Mutations in an antibody Fv against acid stress protein IbaG

Target, acid stress protein IbaG from Betaproteobacteria: MTAEQLRSLIAAGLPCEHLDVSGDGRHWYATVVSPAFEGKRPVQRHQMVYATLGQRLHTDEVHALSMKTLTPAEWRAQAESARG

Starting Fv, numbered sequentially along each chain: VH: QVQLVQSGAEVKKPGASVKVSCKASGYIFGLPEMNWMRQAPGQGLEWMGWIEETVGKATYADKFQGRVTFTLDTSISTAYMELSRLRSDDTAVYYCARTAEGKLVMGLPYWGQGTLVTVSS VL: DVVMTQSPLSLPVTLGQPASISCRSSQSLLSWYGFTNLHWYLQKPGQSPQLLIYLVSNRASGVPDRFSGSGSGTDFTLKISRVEAEDVGVYYCMQRLHTPDTFGQGTKLEIK

Co-folded model of the target and the binder:
């Protein structure tokens, strides 16, 4: 499993305005920005991302996946704060 | 290994406020929910709400809306719960609990040790 | 609010015998994206709750395999194949799909 393969799985299952995936093949880090997260609490957003992985969630291919899960509005608000 | 360490027991009079801290060690990248629960003596668990760290958004159970405030100080990995206008029926052990990274994020695997708040005249 | 109803509320068990706890929710706990948001916790005397089972049937880290969970939709069961002294405490089911998060009333397991 490569970072690009994992990114492609997430992108195929979830509409993303921004998607960044990095990792070392077992421990992964993602920033996921999706309008589908509107009205969803953090645990629901994480579940939505995990759902894109299907059975791979139960294998050793994705041992750990640390995520930031943001709406487009939240993402823009973070960018505004970083500029200020 | 994530640990949550809460502030010590408090004794308050009716009408006062209490602020309980919850310090996380071993903090990990992500958007964890810090949840707050309470348990009155001899009673079950009651969820009070959560706060998330990325934008600092909090949600409160309706029962506590207007009396409880959750805050975060991410620079010291500490969450706070402040409950105002205390009544005797607010006497309880207050817990913080958070989600985990990866496959365990879906339950609450990490709980603080609890903070007894006693409200008496 | 989603009401979580546990049965029984008191569960005396002989050491080495099986135990079973039922949890029923007033609404389905299955999300549209395929996860069933039902979790089980054990609160041992004088301790904080500890996660036993998440998403119906997955054992949390360090939880012995004598604990198992099952169920779907609105009906869930926690089973202990052989009760040990360390299993004493109050068991709670919890749902985390519908705000507010809600717990069952608790089932107090005791050795008789």
């Amino acid at each position: 499993m490569t970072a690009e393969q994992l990114r492609s799985l997430i992108a195929a299952g979830l509409p993303c305005e921004h998607l960044d995936v990095s990792g070392d093949g077992r421990h992964w880090y993602a920033t996921v920005v999706s309008p589908a997260f509107e009205g969803k609490r953090p645990v629901q957003r994480h579940q939505m991302v995990y759902a894109t992985l299907g059975q791979r969630l139960h294998t050793d291919e994705v041992h750990a996946l640390s995520m930031k899960t943001l709406t487009p509005a939240e993402w823009r608000a973070q960018a505004e704060s970083a500029r200020g | 290994q994530v640990q949550l360490v809460q502030s010590g027991a408090e004794v308050k009079k009716p009408g006062a406020s209490v602020k309980v801290s919850c310090k996380a060690s071993g903090y990990i990248f992500g958007l964890p929910e810090m949840n707050w629960m309470r348990q009155a003596p001899g009673q079950g668990l009651e969820w009070m709400g959560w706060i998330e760290e990325t934008v600092g958004k909090a949600t409160y159970a309706d029962k506590f809306q207007g009396r409880v405030t959750f805050t975060l100080d991410t620079s010291i990995s500490t969450a706070y719960m402040e409950l105002s206008r205390l009544r005797s029926d607010d006497t309880a052990v207050y817990y913080c609990a958070r989600t985990a990274e990866g496959k365990l994020v879906m339950g609450l695997p990490y709980w603080g040790q609890g903070t007894l708040v006693t409200v008496s005249s | 609010d989603v009401v979580m109803t546990q049965s029984p509320l008191s569960l005396p068990v002989t050491l080495g015998q099986p135990a079973s706890i039922s949890c029923r929710s007033s609404q389905s706990l299955l999300s549209w994206y395929g996860f069933t948001n039902l979790h089980w916790y054990l609160q041992k005397p004088g301790q904080s709750p500890q996660l036993l089972i998440y998403l119906v049937s997955n054992r949390a880290s360090g939880v012995p395999d004598r604990f198992s969970g099952s169920g779907s939709g609105t009906d869930f069961t926690l089973k202990i194949s052989r009760v040990e002294a360390e299993d004493v405490g109050v068991y709670y089911c919890m749902q985390r799909l519908h705000t507010p998060d809600t717990f069952g009333q608790g089932t107090k397991l005791e050795i008789k």

Every structure and binding outcome here was a computed prediction, not a measurement.

1. When introduced into this binder, heavy-chain Lys103→Arg / light-chain Thr99→Phe / light-chain Asp101→Trp were predicted to impair binding severely. Lys103 had rested against target Leu57, while Thr99 had grazed target Arg41 and Asp101 had formed a salt bridge with it. The mutant could not be placed reliably, so its contacts were unknown. Losing a charge partner and crowding target Arg41 with aromatic rings was a plausible cause.

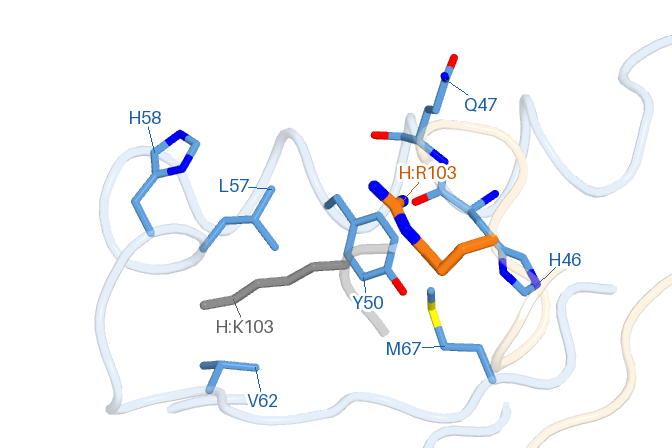
Heavy-chain Lys103→Arg laid onto the parent's pose, with the old side chain gray, the new one orange and target residues, including Tyr50 and Leu57, blue. The close-ups each come from a single predicted structure, whose polar contacts are dashed; a bond that most other predictions lack is treated as absent in the text.

2. After heavy-chain Phe29→Ser / heavy-chain Trp50→Met / light-chain Phe35→Leu, predicted affinity was about the same, and the parent sequence was kept. Ser29 gave up packing against target Tyr29 and Ser66, and Met50 held target Arg41 but not Pro42. Leu35 retained target Tyr50 and Leu57, exchanging Gln47 and Ala51 for Val62. Heavy-chain Trp47 also came against target Arg41, so repacking may have compensated for the missing rings.

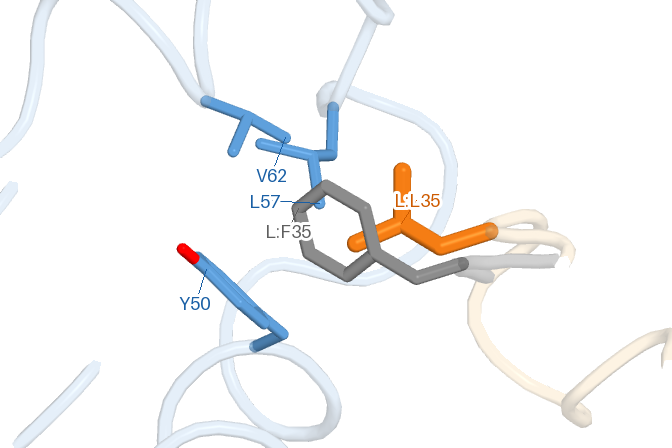
Light-chain Phe35→Leu beside target Tyr50, Leu57 and Val62, with the parent laid onto the mutant's pose.

3. Once heavy-chain Thr54→Met / light-chain Asp101→Trp were in the sequence, modelled affinity was far lower. Thr54, in CDR-H2, had touched target Leu70, and Asp101, in CDR-L3, had paired with target Arg41. No dependable pose emerged. Suspicion fell on the tryptophan, shared with the first mutant, although it had not been tested alone.

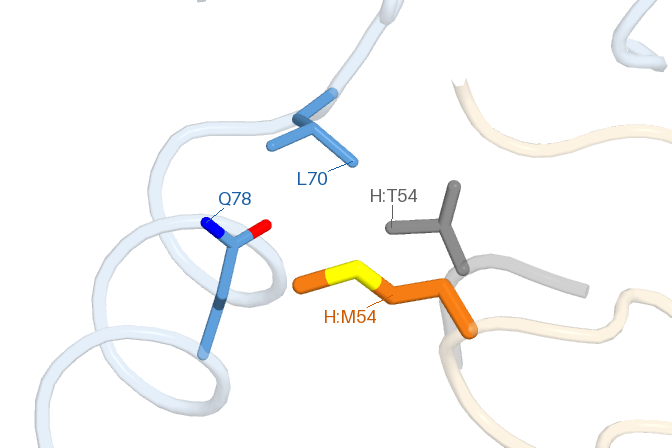
Heavy-chain Thr54→Met with target Leu70 and Gln78.

4. In this binder, heavy-chain Glu52→Ile / heavy-chain Glu101→His reduced predicted binding. Ile52 preserved the contact with target Pro42, and His101 hydrogen-bonded to target Ser66, which the glutamate had only brushed. Elsewhere, heavy-chain Glu33 lost its packing against target Val43, light-chain Trp32 left target Met48, and light-chain Tyr33 lost its hydrogen bond to target Gln47. These scattered losses apparently outweighed the local gain.

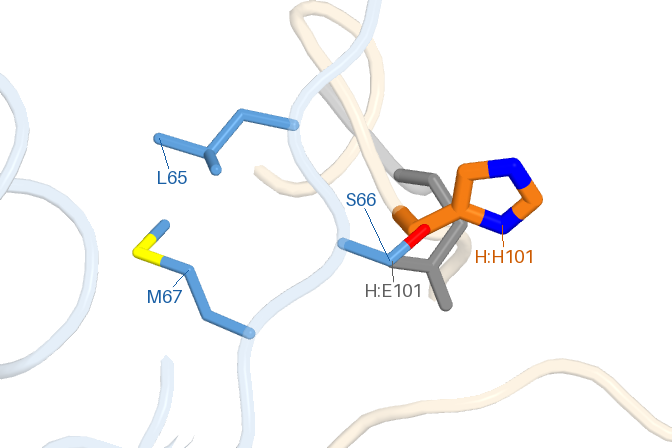
Heavy-chain Glu101→His with target Leu65, Ser66 and Met67.

5. Heavy-chain Leu31→Ala / light-chain Tyr33→Arg marked a large predicted regression from the parent sequence. Leu31 had made no lasting contact, whereas Tyr33, in CDR-L1, had lain against target Gln44, Gln47 and Met48 and hydrogen-bonded to Gln47. The mutant's placement was uncertain, but a flexible cation was probably a poor substitute for a ring on this helical surface.

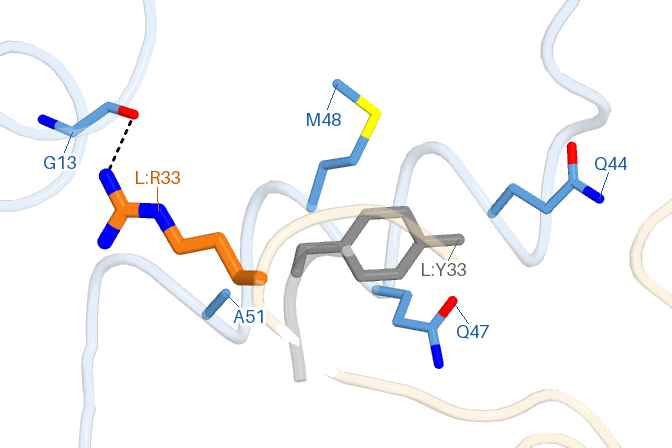
Light-chain Tyr33→Arg with target Gln44, Gln47, Met48 and Ala51.

6. Heavy-chain Phe29→Asp / light-chain Asn37→Thr were expected to weaken the complex greatly. Phe29 had covered target strand residues Tyr29 and Ser66, and Asn37 had hydrogen-bonded to target Gln47. No trustworthy pose was found. Since serine had been tolerated at heavy-chain position 29, the new charge or the shorter reach of threonine seemed a likelier cause than loss of the ring.

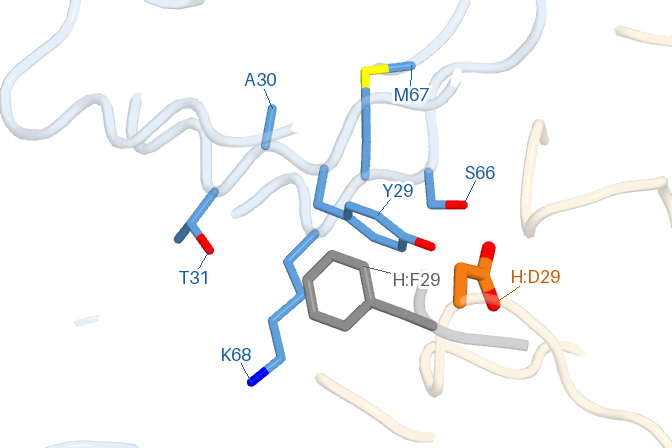
Heavy-chain Phe29→Asp laid onto the parent's pose, near target Tyr29, Ser66 and Lys68.

7. When introduced together, heavy-chain Glu33→Asp / light-chain Tyr33→Pro / light-chain Leu97→Phe sharply impaired predicted binding. Glu33 had bridged to target Arg41 and hydrogen-bonded to the backbone of Val43, Tyr33 had covered the target helix around Gln47, and the Leu97 backbone had bonded to target Gln44. The new arrangement was unresolved. Aspartate may have been too short, proline may have distorted its loop, or phenylalanine may have been too bulky.

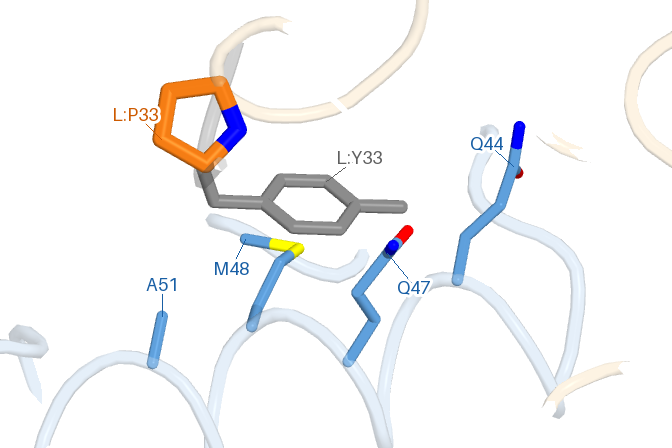
Light-chain Tyr33→Pro with target Gln44, Gln47, Met48 and Ala51.

8. After heavy-chain Asn35→Arg / light-chain Tyr33→Trp, computed affinity was much lower. Asn35 had hydrogen-bonded to target Arg41, so arginine there would probably have brought like charges together. Tryptophan kept an aromatic face but lacked the tyrosine hydroxyl and needed more room beside target Gln47. Both explanations remained inferences, as the mutant had no reliable pose.

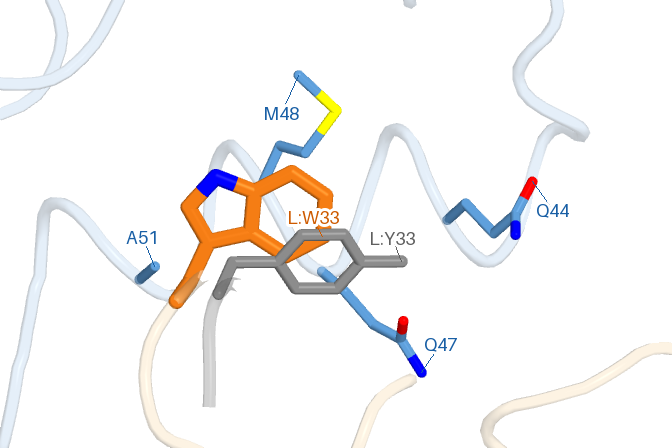
Light-chain Tyr33→Trp with target Gln44, Gln47, Met48 and Ala51.

9. Once heavy-chain Glu101→Thr / heavy-chain Lys103→Arg were in CDR-H3, predicted affinity was essentially unchanged, and the parent sequence stayed. Thr101 only skimmed target Ser66, much as glutamate had. Arg103 traded packing against target Leu57 for glancing contacts with Tyr50, His63 and Leu65, while heavy-chain Pro32 settled against target His46. Tolerance of Arg103 here suggested that the light-chain mutations had caused the first mutant's decline.

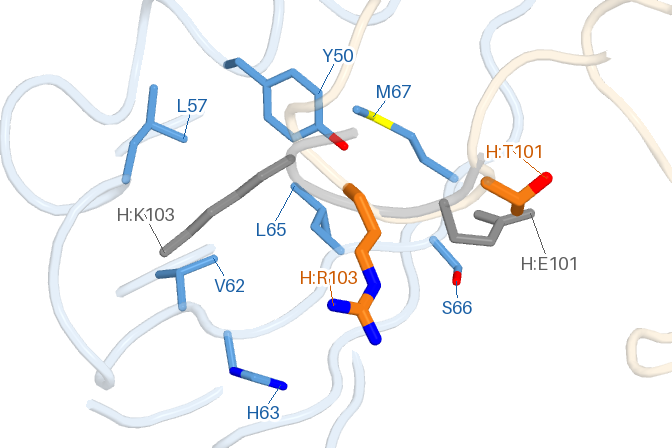
Heavy-chain Glu101→Thr / heavy-chain Lys103→Arg with target Tyr50, Leu57, His63, Leu65 and Ser66.

10. In this binder, heavy-chain Leu31→Asn / heavy-chain Gly102→Met / light-chain Asp101→Trp greatly reduced modelled binding. Leu31 had lacked a stable partner, but the Gly102 backbone had hydrogen-bonded to target Tyr50 and to the backbone of Leu65. The complex could not be modelled with confidence. A side chain may have obstructed that close approach, though losing the salt bridge to target Arg41 might have been enough.

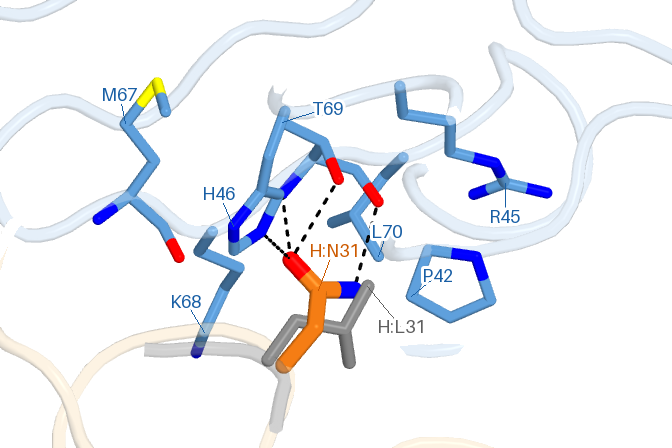
Heavy-chain Leu31→Asn with target Pro42, His46, Met67 and Lys68.

11. Light-chain Trp32→Asp / light-chain Arg96→Met gave a predicted improvement on the parent sequence and were carried forward. Arg96 had held a positive charge close to target Arg41, and neutral Met96 touched that residue only lightly. Asp32 gave up the tryptophan's packing against target Met48 without finding a steady partner. Light-chain Ser31 gained a hydrogen bond to target Gln47, and light-chain Tyr33 switched its own from target Gln47 to Lys40. Relief of repulsion was a reasonable explanation, although neither mutation was isolated.

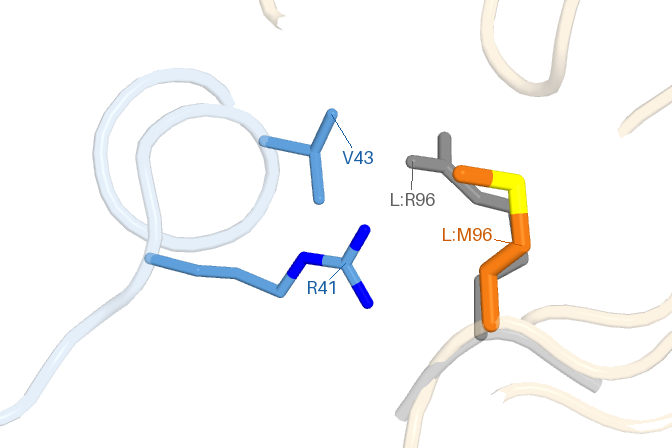
Light-chain Arg96→Met with target Arg41 and Val43.

12. Heavy-chain Phe29→Tyr / light-chain Asp101→Trp were expected to weaken the complex severely. In the new parent, Phe29 had lain across target Tyr29, Ala30, Ser66, Met67 and Lys68, and Asp101 had still paired with target Arg41. The mutant's contacts could not be established. Trp101 had now accompanied a steep decline alongside varied mutations, here a mere added hydroxyl, which pointed to a need for the small acidic residue.

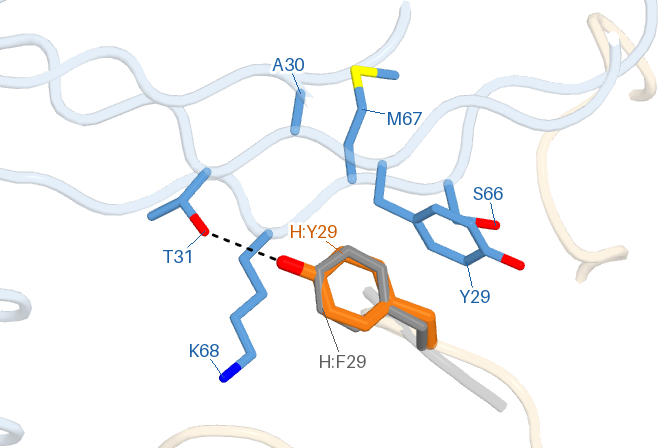
Heavy-chain Phe29→Tyr with target Tyr29, Ala30, Ser66, Met67 and Lys68.

13. When introduced into this binder, heavy-chain Leu31→Met / heavy-chain Met106→Gly improved predicted binding and entered the parent sequence. Leu31 had by then been touching target Pro42, and Met106 had rested on target Gln47 and Tyr50. Neither replacement made a persistent contact. Light-chain Tyr33 gained packing against target Gln44 but lost its bond to Lys40, light-chain Ser31 lost its bond to target Gln47, and light-chain Phe35 left target Tyr50. The contacts did not explain the gain, though glycine may have eased crowding in CDR-H3.

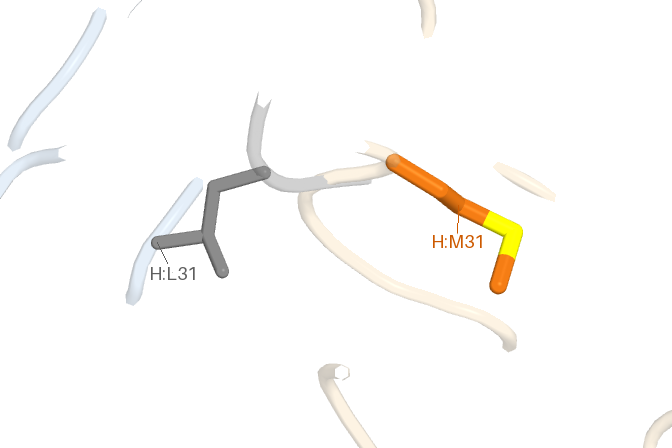
Heavy-chain Leu31→Met, with the parent laid onto the mutant's pose and no target residue near enough to draw.

14. After heavy-chain Met31→Leu / heavy-chain Pro32→Asn / heavy-chain Glu52→Asp, predicted affinity was higher, and this mutant became the parent sequence. Unlike methionine, the restored Leu31 lay against target Met67 and Lys68, and its backbone hydrogen-bonded to target His46. Where Pro32 had only grazed that histidine, Asn32 packed against target Pro42 and His46 and hydrogen-bonded to His46 and the Val43 backbone. Asp52 kept the contact with target Pro42 but sat near the like charge of Glu74. Replacing proline plausibly freed CDR-H1 and supplied an amide suited to the helix, although the gain belonged to the whole set.

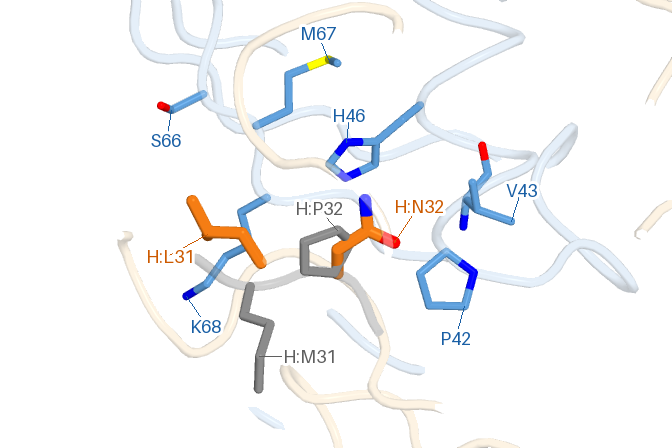
Heavy-chain Met31→Leu / heavy-chain Pro32→Asn with target Pro42, Val43, His46, Met67 and Lys68.

15. Once heavy-chain Leu31→Gln / heavy-chain Thr99→Asp were in the sequence, computed affinity was about the same, and the parent sequence was retained. Gln31 kept the backbone bond to target His46 but lost the packing against Met67 and Lys68. Asp99 touched target Val43 as threonine had. Heavy-chain Asn32 lost its contacts with target Pro42 and the Val43 backbone. Why these losses cost so little was unclear.

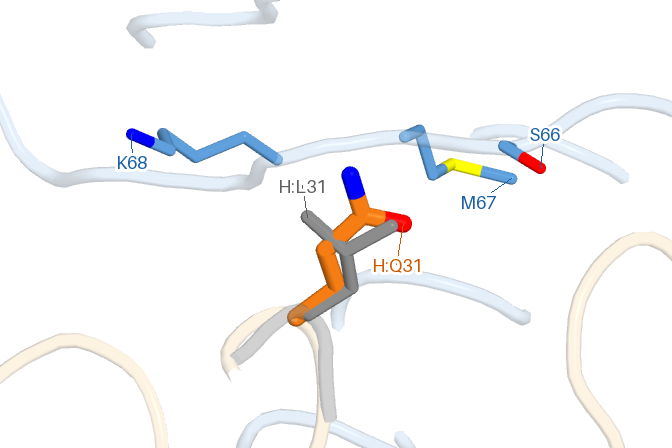
Heavy-chain Leu31→Gln with target Ser66, Met67 and Lys68.

16. In this binder, heavy-chain Glu33→Leu / light-chain Tyr33→Leu strongly reduced predicted binding. The heavy-chain leucine still touched target Pro42 but lost the salt bridge to Arg41 and the hold on Val43. The light-chain leucine packed against target Gln47 and Met48 without the Gln47 hydrogen bond or the Gln44 contact. Heavy-chain Leu31 also lost its bond to target His46, and heavy-chain Asn32 left target Pro42 and Val43. New backbone hydrogen bonds, from heavy-chain Thr54 to target Gln78 and light-chain Met96 to target Arg41, apparently could not replace the lost polar contacts.

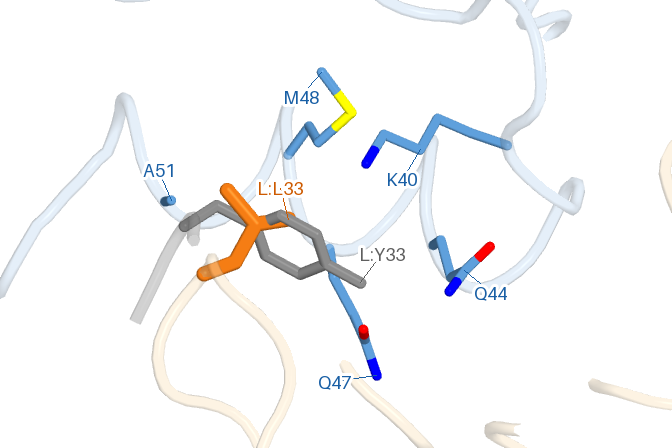
Light-chain Tyr33→Leu with target Lys40, Gln44, Gln47 and Met48.

The best design overall was mutant 14, which had a confidently modelled interface and was predicted to bind far better than the start. It carried heavy-chain Pro32→Asn / Glu52→Asp / Met106→Gly and light-chain Trp32→Asp / Arg96→Met.

Final sequence: VH: QVQLVQSGAEVKKPGASVKVSCKASGYIFGLNEMNWMRQAPGQGLEWMGWIDETVGKATYADKFQGRVTFTLDTSISTAYMELSRLRSDDTAVYYCARTAEGKLVGGLPYWGQGTLVTVSS VL: DVVMTQSPLSLPVTLGQPASISCRSSQSLLSDYGFTNLHWYLQKPGQSPQLLIYLVSNRASGVPDRFSGSGSGTDFTLKISRVEAEDVGVYYCMQMLHTPDTFGQGTKLEIK

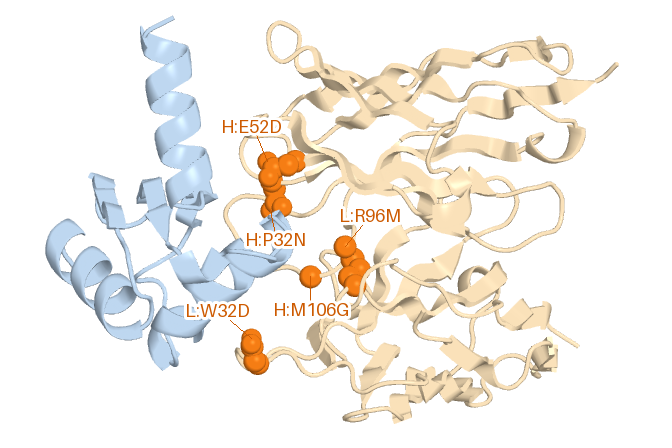
The whole final complex, with the target pale blue, the binder pale orange and side chains that differ from the start as orange spheres.

The predictions favored acidic and polar partners around target Arg41: heavy-chain Glu33 and light-chain Asp101 for salt bridges, heavy-chain Asn35 for a hydrogen bond, and a neutral neighbor at light-chain position 96. In the final model, light-chain Asp32 extended this pattern by pairing with target Lys40.

Along the target helix, they favored side chains that could both pack and hydrogen-bond, namely heavy-chain Asn32 at target Pro42 and His46, and light-chain Tyr33 at target Gln44, Gln47 and Met48, supported by the amide of light-chain Asn37. In heavy-chain CDR-H3, the preferred design had Gly102, whose backbone met target Tyr50 and Leu65, and another glycine at position 106. Heavy-chain positions 31, 50 and 103 and light-chain position 35 accepted some variation.

The changes to avoid, all inferred from combined mutations, were positive charge or added aromatic bulk beside target Arg41, shortening or removing its acidic partners, and replacing light-chain Tyr33.